# A minibinder against the phosphohistidine phosphatase SixA

The target was the phosphohistidine phosphatase SixA from Desulfuromonas.

Target sequence: MKLYLMQHGQALSKQDDPERPLSREGVEQIKWTAKAVHRLGLNFDLVICSPKRRAHQTAALVCEKIRYPYSDIRELDVVLPDHEPKELLKHLDRFDGENLLIVGHLPHLSRLTSRLLGRDGDTVRFENGGLLCIELLPEGNLLTSMLTPDQLRLIAGG

Starting binder: MTLKEIIKKFKELRKEMNDETYKEGKKLQKEVKKYEDELDDLGGEDQSAYIKAHKALEEYEKKKKK

A model of the two together, with the target as the first chain:
Amino acid sequence: MKLYLMQHGQALSKQDDPERPLSREGVEQIKWTAKAVHRLGLNFDLVICSPKRRAHQTAALVCEKIRYPYSDIRELDVVLPDHEPKELLKHLDRFDGENLLIVGHLPHLSRLTSRLLGRDGDTVRFENGGLLCIELLPEGNLLTSMLTPDQLRLIAGG
Amino acid sequence: MTLKEIIKKFKELRKEMNDETYKEGKKLQKEVKKYEDELDDLGGEDQSAYIKAHKALEEYEKKKKK
Repeated sequence: MKLYLMQHGQALSKQDDPERPLSREGVEQIKWTAKAVHRLGLNFDLVICSPKRRAHQTAALVCEKIRYPYSDIRELDVVLPDHEPKELLKHLDRFDGENLLIVGHLPHLSRLTSRLLGRDGDTVRFENGGLLCIELLPEGNLLTSMLTPDQLRLIAGG
Repeated sequence: MTLKEIIKKFKELRKEMNDETYKEGKKLQKEVKKYEDELDDLGGEDQSAYIKAHKALEEYEKKKKK
């Protein structure tokens, strides 16, 4: 199983909009990220996001570009910022797909990565709209790629 | 208590873990839940402090159960 991890795009502050949707800049970056995902030939058997608007909007933009059905996007509370990574891992035990995308938040994504790779939680840096891939293997999990939003933008437009 | 004050106390807790600091850490974990939306926006050092404090508390808890 390949687990793809994406931090949602840049969002408005709670003061500017209490629902904290993606900013204009966040939407533009995620469009670049989505185009890069498409050019890399990535497809997902399941897309999970948090119920936060910023996370769902991010997932929706990526899914639109790769023609993953909008109605198949799954919202799960277990990927919210302060949830324990093991809650997500329990949900993953029921999946038999090969490629999963999770659109989530910090610090949850960092803690999840730490637990999966056996490293301190601050050794992998997430950025809004970046993409990581961890391959889950019985013999030990592997970080197989880590692409920054700037790298994804270059892939998309370069 | 503000999120910045909670993070500062998490940094202090990591320096010495005992029964007293463990109790304080568990209270801080409850308090920080109020700021779930803001946790997502913390800078790298503050994110690291949060993560390392949670790991330290978990490790201490395992030692107590042994």

All structures and binding outcomes described here were computed, and none was measured experimentally.

## Binder helices 2 and 3

The first candidate combined Asp37→Ala on helix 2 with Tyr50→Arg and Lys52→His on helix 3, and ranked far lower than the start. Asp37 had formed salt bridges with the target's Lys52 and Arg54, Tyr50 had contacted target Asp82 and Pro107, and the binder's own Lys52 had paired with target Asp122. The new complex could not be modelled reliably, and no single change could be blamed.

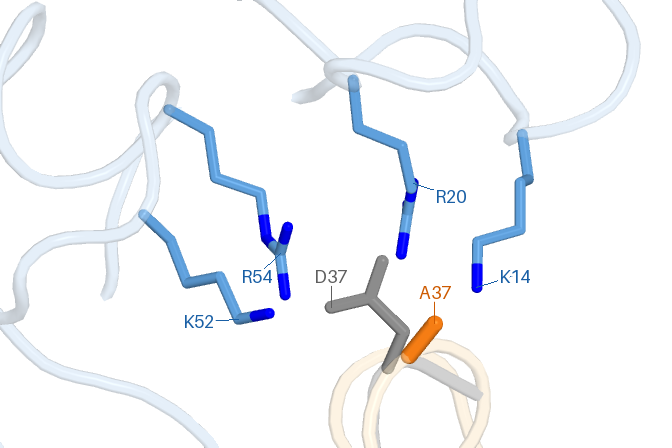
Asp37→Ala overlaid on the earlier pose, with the old side chain gray, the new one orange, and target Lys14, Arg20, Lys52 and Arg54 blue. Each close-up shows one of several predicted models, with close polar atoms joined by dashes; a bond that most other predictions lack is treated as absent in the text.

Val32→Ser, Gln47→Tyr and Tyr50→Val together were predicted to impair binding. Val32 had only grazed target Asp82, whereas Gln47 and Tyr50 had both rested against target Pro107. Disturbed packing around that proline was plausible, but there was no dependable structure to check.

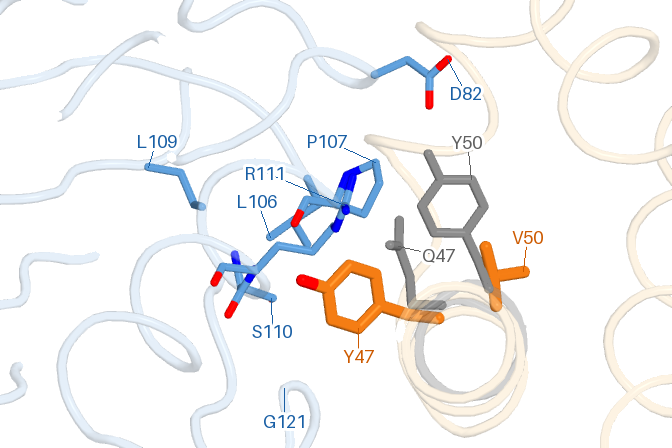
Gln47→Tyr and Tyr50→Val superimposed on the earlier pose, near target Asp82, Pro107 and Arg111.

Gln47→Leu, on helix 3, was predicted to bind far better and became the working design. Leucine lay against target Pro107 as glutamine had, while binder Ile51 lost its contact with that ring. No new interaction explained the gain, though a nonpolar side chain probably suited the proline better than an amide that is costly to strip of water.

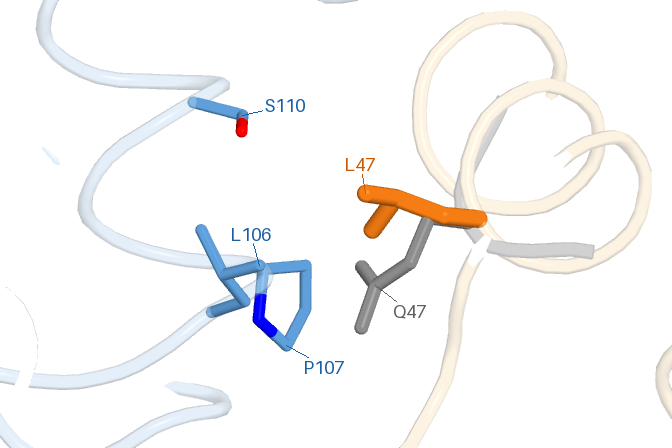
Gln47→Leu beside target Leu106, Pro107 and Ser110.

Changing three helix 2 acids at once, Glu36→Ala, Asp40→Gln and Asp41→Leu, was predicted to be severely damaging. They had formed salt bridges with target Lys52, Arg54 and Arg20, respectively, and Asp40 had also hydrogen-bonded to target His8 and His105. The candidate had no convincing placement, perhaps because so much complementary charge was gone.

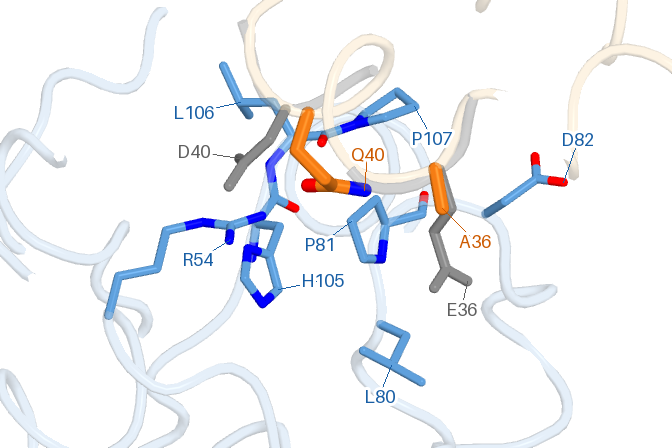
Asp40→Gln and Glu36→Ala laid onto the earlier pose, with target Arg54, Pro81 and His105.

## Around target Asp82 and the basic patch

With Val32→Tyr on helix 2, the candidate ranked far below the working design. Tyrosine, like valine, only brushed target Asp82, but neighbouring binder Lys33 lost its salt bridge to that residue. The larger ring may have unsettled this pairing, and new packing of binder Asp37 against target Arg20 did not compensate.

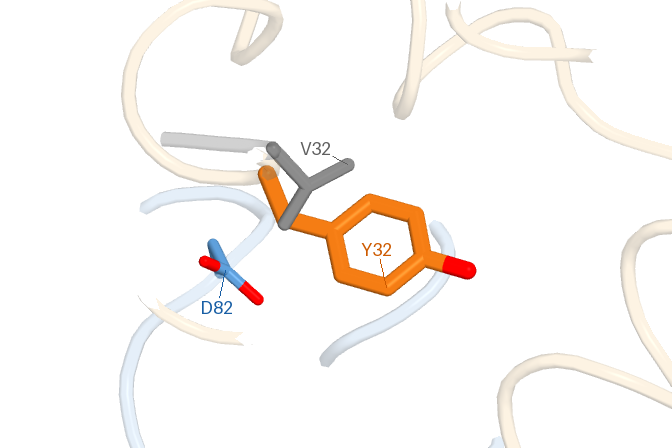
Val32→Tyr next to target Asp82.

Tyr50→Trp was predicted to bind worse. The indole still met target Pro107, but the hydrogen bond from tyrosine to target Asp82 disappeared. Helix 2 picked up some packing, so the penalty may have come from the missing hydroxyl or the fit of a bulkier ring.

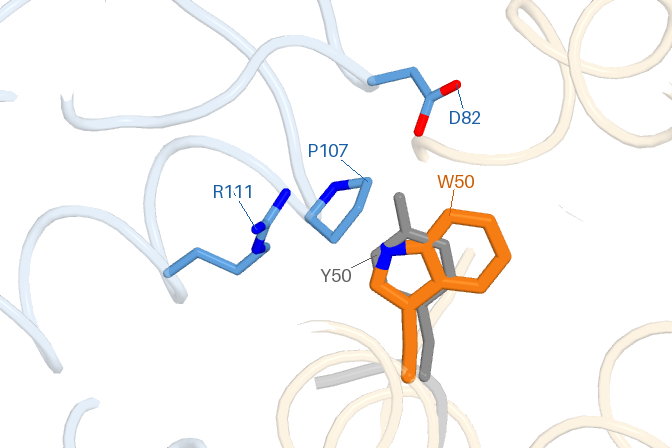
Tyr50→Trp among target Asp82, Pro107 and Arg111.

Asp37→Val was predicted to impair binding greatly. Aspartate had bridged to target Lys52 and Arg54 and made a backbone hydrogen bond with target Arg20, whereas valine merely leaned on Arg20. Binder Asp40 gained a salt bridge to that arginine but lost its bond to the backbone of target Leu106. This basic patch appeared to need a carboxylate at position 37.

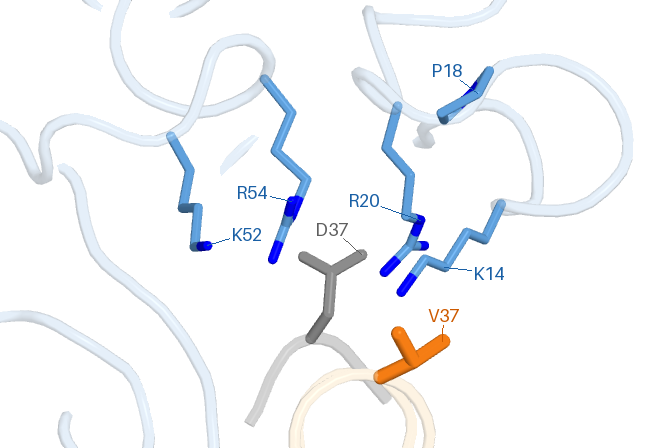
Asp37→Val facing target Arg20, Lys52 and Arg54.

A candidate carrying Leu39→Met, Lys55→Glu and Glu58→Asp ranked lower. Met39 kept leucine's contact with target Asp82 and also reached Pro107. On helix 3, Glu55 gained hydrogen bonds to target Ser114 and Gly121 but sat near target Asp120, while Asp58 paired with target Arg111 instead of Arg115 and approached Glu84. Repulsion between acids may have outweighed the gains, though the changes were not separated.

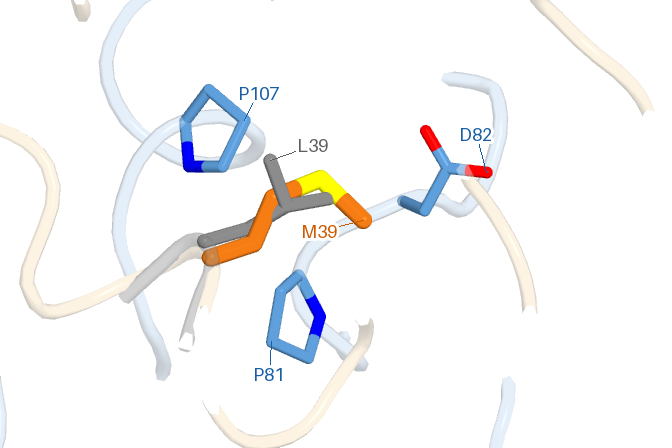
Leu39→Met with target Pro81, Asp82 and Pro107.

Glu36→Ser was predicted to be advantageous and joined Leu47 in the working design. Glutamate had paired with target Lys52 and touched Pro81; serine instead nestled against target Asp82 and hydrogen-bonded to it. Binder Asp40 now reached Pro81, suggesting that a short hydrogen-bond donor let helix 2 fit more snugly, enough to repay a lost salt bridge.

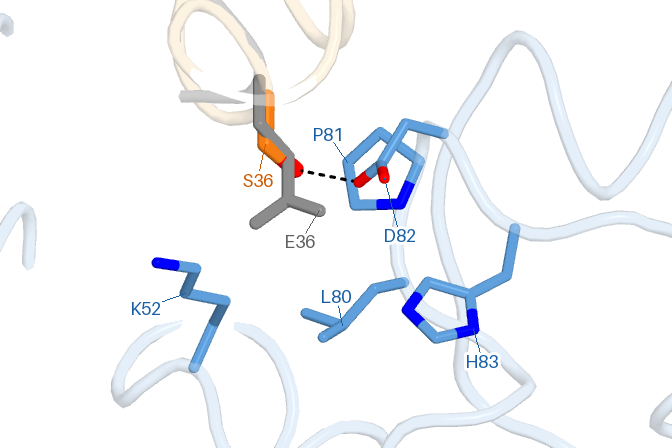
Glu36→Ser near target Lys52, Pro81 and Asp82.

## The target's histidine pocket and its surroundings

Asp40→Glu ranked lower than the new working design. Glutamate kept the bonds to target His8, His105 and Arg54 and added a salt bridge to Arg20, but gave up aspartate's packing against both histidines and target Pro81. Binder Asp37 also lost its backbone hydrogen bond with Arg20. The pocket seemed sensitive to length even when charge was preserved.

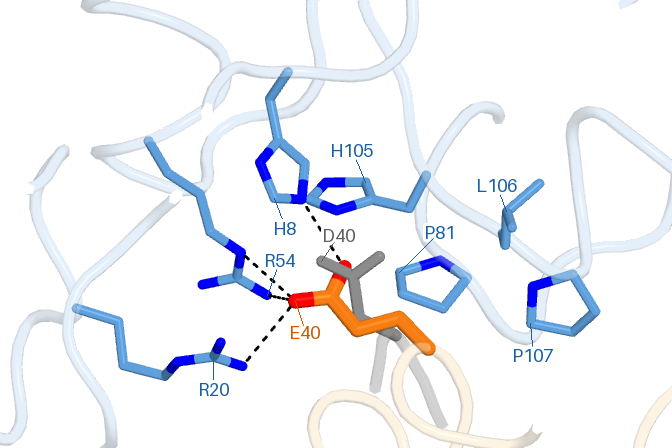
Asp40→Glu amid target His8, Arg20, Arg54 and His105.

Predicted binding was far worse after Tyr50→Ala. In this working design the tyrosine's contact was with target Pro107, and alanine held nothing consistently. The salt bridge between binder Lys33 and target Asp82 also vanished. The ring therefore seemed valuable even without its earlier hydrogen bond.

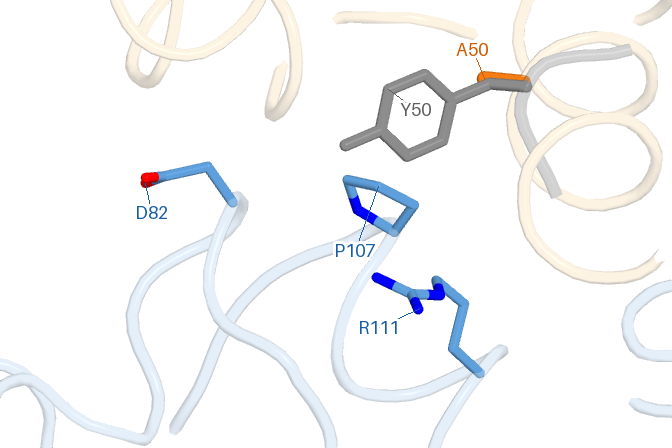
Tyr50→Ala opposite target Asp82, Pro107 and Arg111.

The combination of Asp40→Met, Asp41→Asn and Ser48→Asp was predicted to be highly damaging. It removed the acids serving the target's histidine pocket and Arg20, and put an acid where serine had hydrogen-bonded to target Asp122. Any of these could have hurt, and no trustworthy complex emerged to distinguish them.

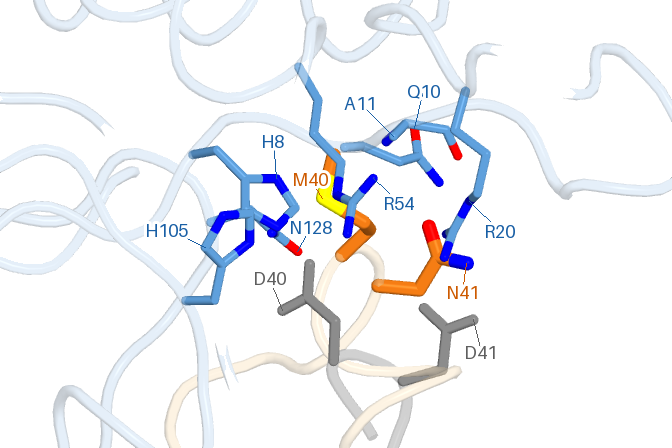
Asp40→Met and Asp41→Asn overlaid on the earlier pose, with target His8, Arg20, Arg54 and His105.

On its own, Asp41→Gln ranked far lower. Aspartate had formed a salt bridge with target Arg20, which a neutral amide cannot reproduce. The candidate's position on the target was uncertain, but the result suggested that this charge, or the short side chain carrying it, mattered greatly.

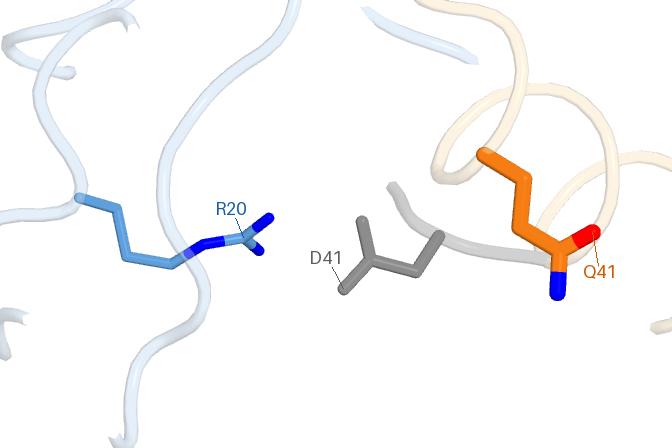
Asp41→Gln superimposed on the earlier pose, beside target Arg20.

## Along binder helix 2 and the loops

Gly25→Leu, Gly43→Lys and Lys66→Gln together were predicted to improve binding, and all were carried forward. Position 25 lay in helix 2, 43 in the following loop and 66 at the C terminus, and none engaged the target steadily before or after. Elsewhere, binder Lys33 gained packing against target Asp82 and a hydrogen bond to its backbone, and binder Tyr50 reached target Arg111. Replacing a helical glycine may have steadied the fold, but no change could be credited individually.

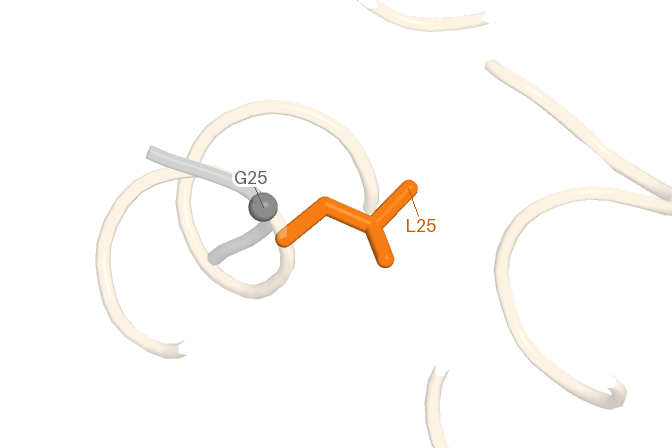
Gly25→Leu, with no target residue close enough to be drawn.

Glu38→Ile, on helix 2, was predicted to bind worse than this working design. Isoleucine settled against target Lys14, which glutamate had scarcely reached. However, binder Asp40 lost its packing on target Pro81 and altered its bonding to Leu106, and binder Lys33 lost its hydrogen bond to the backbone of target Asp82. The new contact may have come at its neighbours' expense.

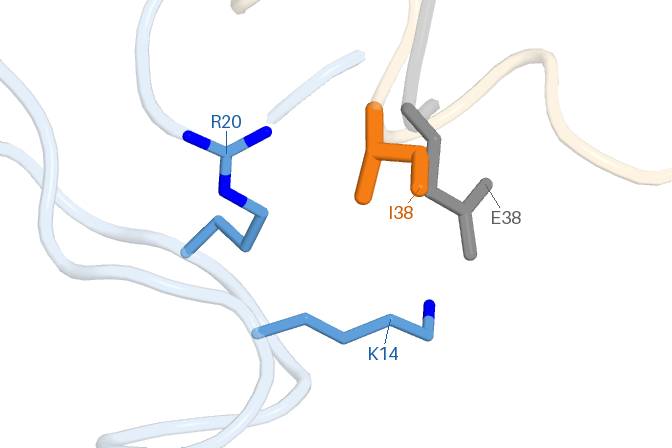
Glu38→Ile near target Lys14 and Arg20.

Asp37→Leu ranked far lower. The aspartate had by then held salt bridges with target Arg20, Lys52 and Arg54, and the leucine candidate could not be placed with confidence. As with valine, a hydrocarbon seemed a poor substitute among so many positive charges.

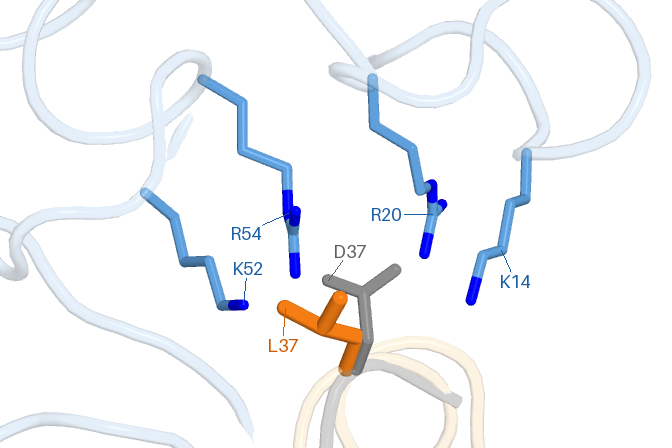
Asp37→Leu laid onto the earlier pose, with target Lys14, Arg20, Lys52 and Arg54.

The reversion Ser36→Glu was predicted to impair binding. Glutamate recovered its contacts with target Lys52 and Pro81, and binder Tyr50 again hydrogen-bonded to target Asp82. Lost were the hydrogen bonds from binder Ser36 and Lys33 to Asp82, and the packing of binder Asp40 against Pro81. The preference for serine thus held in a second background.

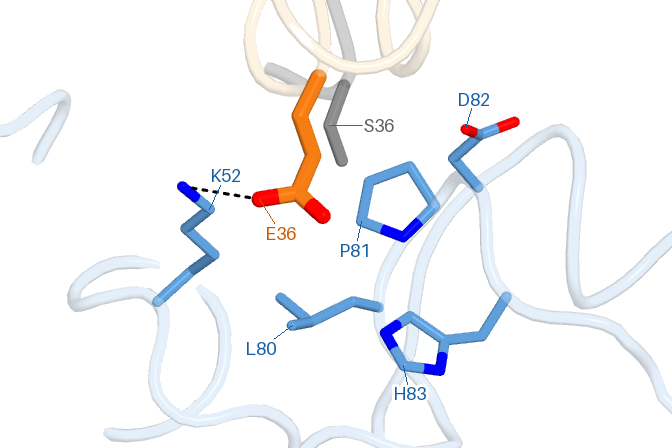
Ser36→Glu beside target Lys52, Leu80, Pro81 and Asp82.

## The whole interface

The best design overall carried Gly25→Leu, Glu36→Ser, Gly43→Lys, Gln47→Leu and Lys66→Gln. It was predicted to bind far better than the start, with a confidently modelled interface.

Final binder: MTLKEIIKKFKELRKEMNDETYKELKKLQKEVKKYSDELDDLKGEDLSAYIKAHKALEEYEKKKKQ

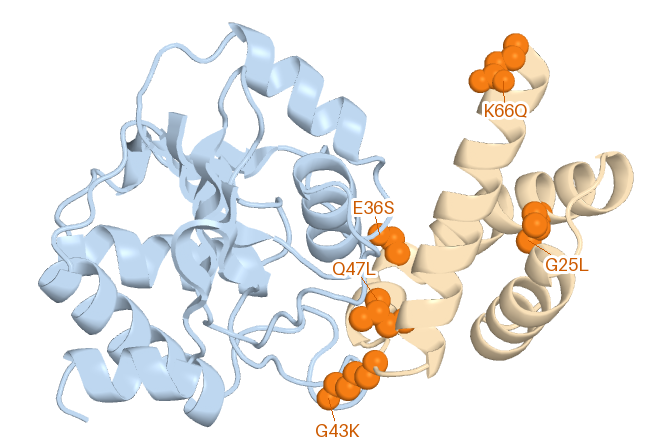
The final complex, with the target pale blue, the binder pale orange and the side chains that differ from the start as orange spheres.

The predictions favored aspartates at binder positions 37, 40 and 41, facing the target's Arg20, Lys52, Arg54, His8 and His105. Around target Pro107 they favored leucine at binder position 47 and tyrosine at 50. At target Asp82 they preferred a small hydrogen-bond donor, serine, at binder position 36, accompanied by Lys33, which was never varied.

They disfavored hydrophobic residues at binder positions 37 and 38, a longer acid at 40, glutamine at 41, a bulky ring at 32, and either shrinking or enlarging Tyr50. Acids facing target Asp120 and Asp122 also looked worth avoiding, although that evidence came only from combined changes.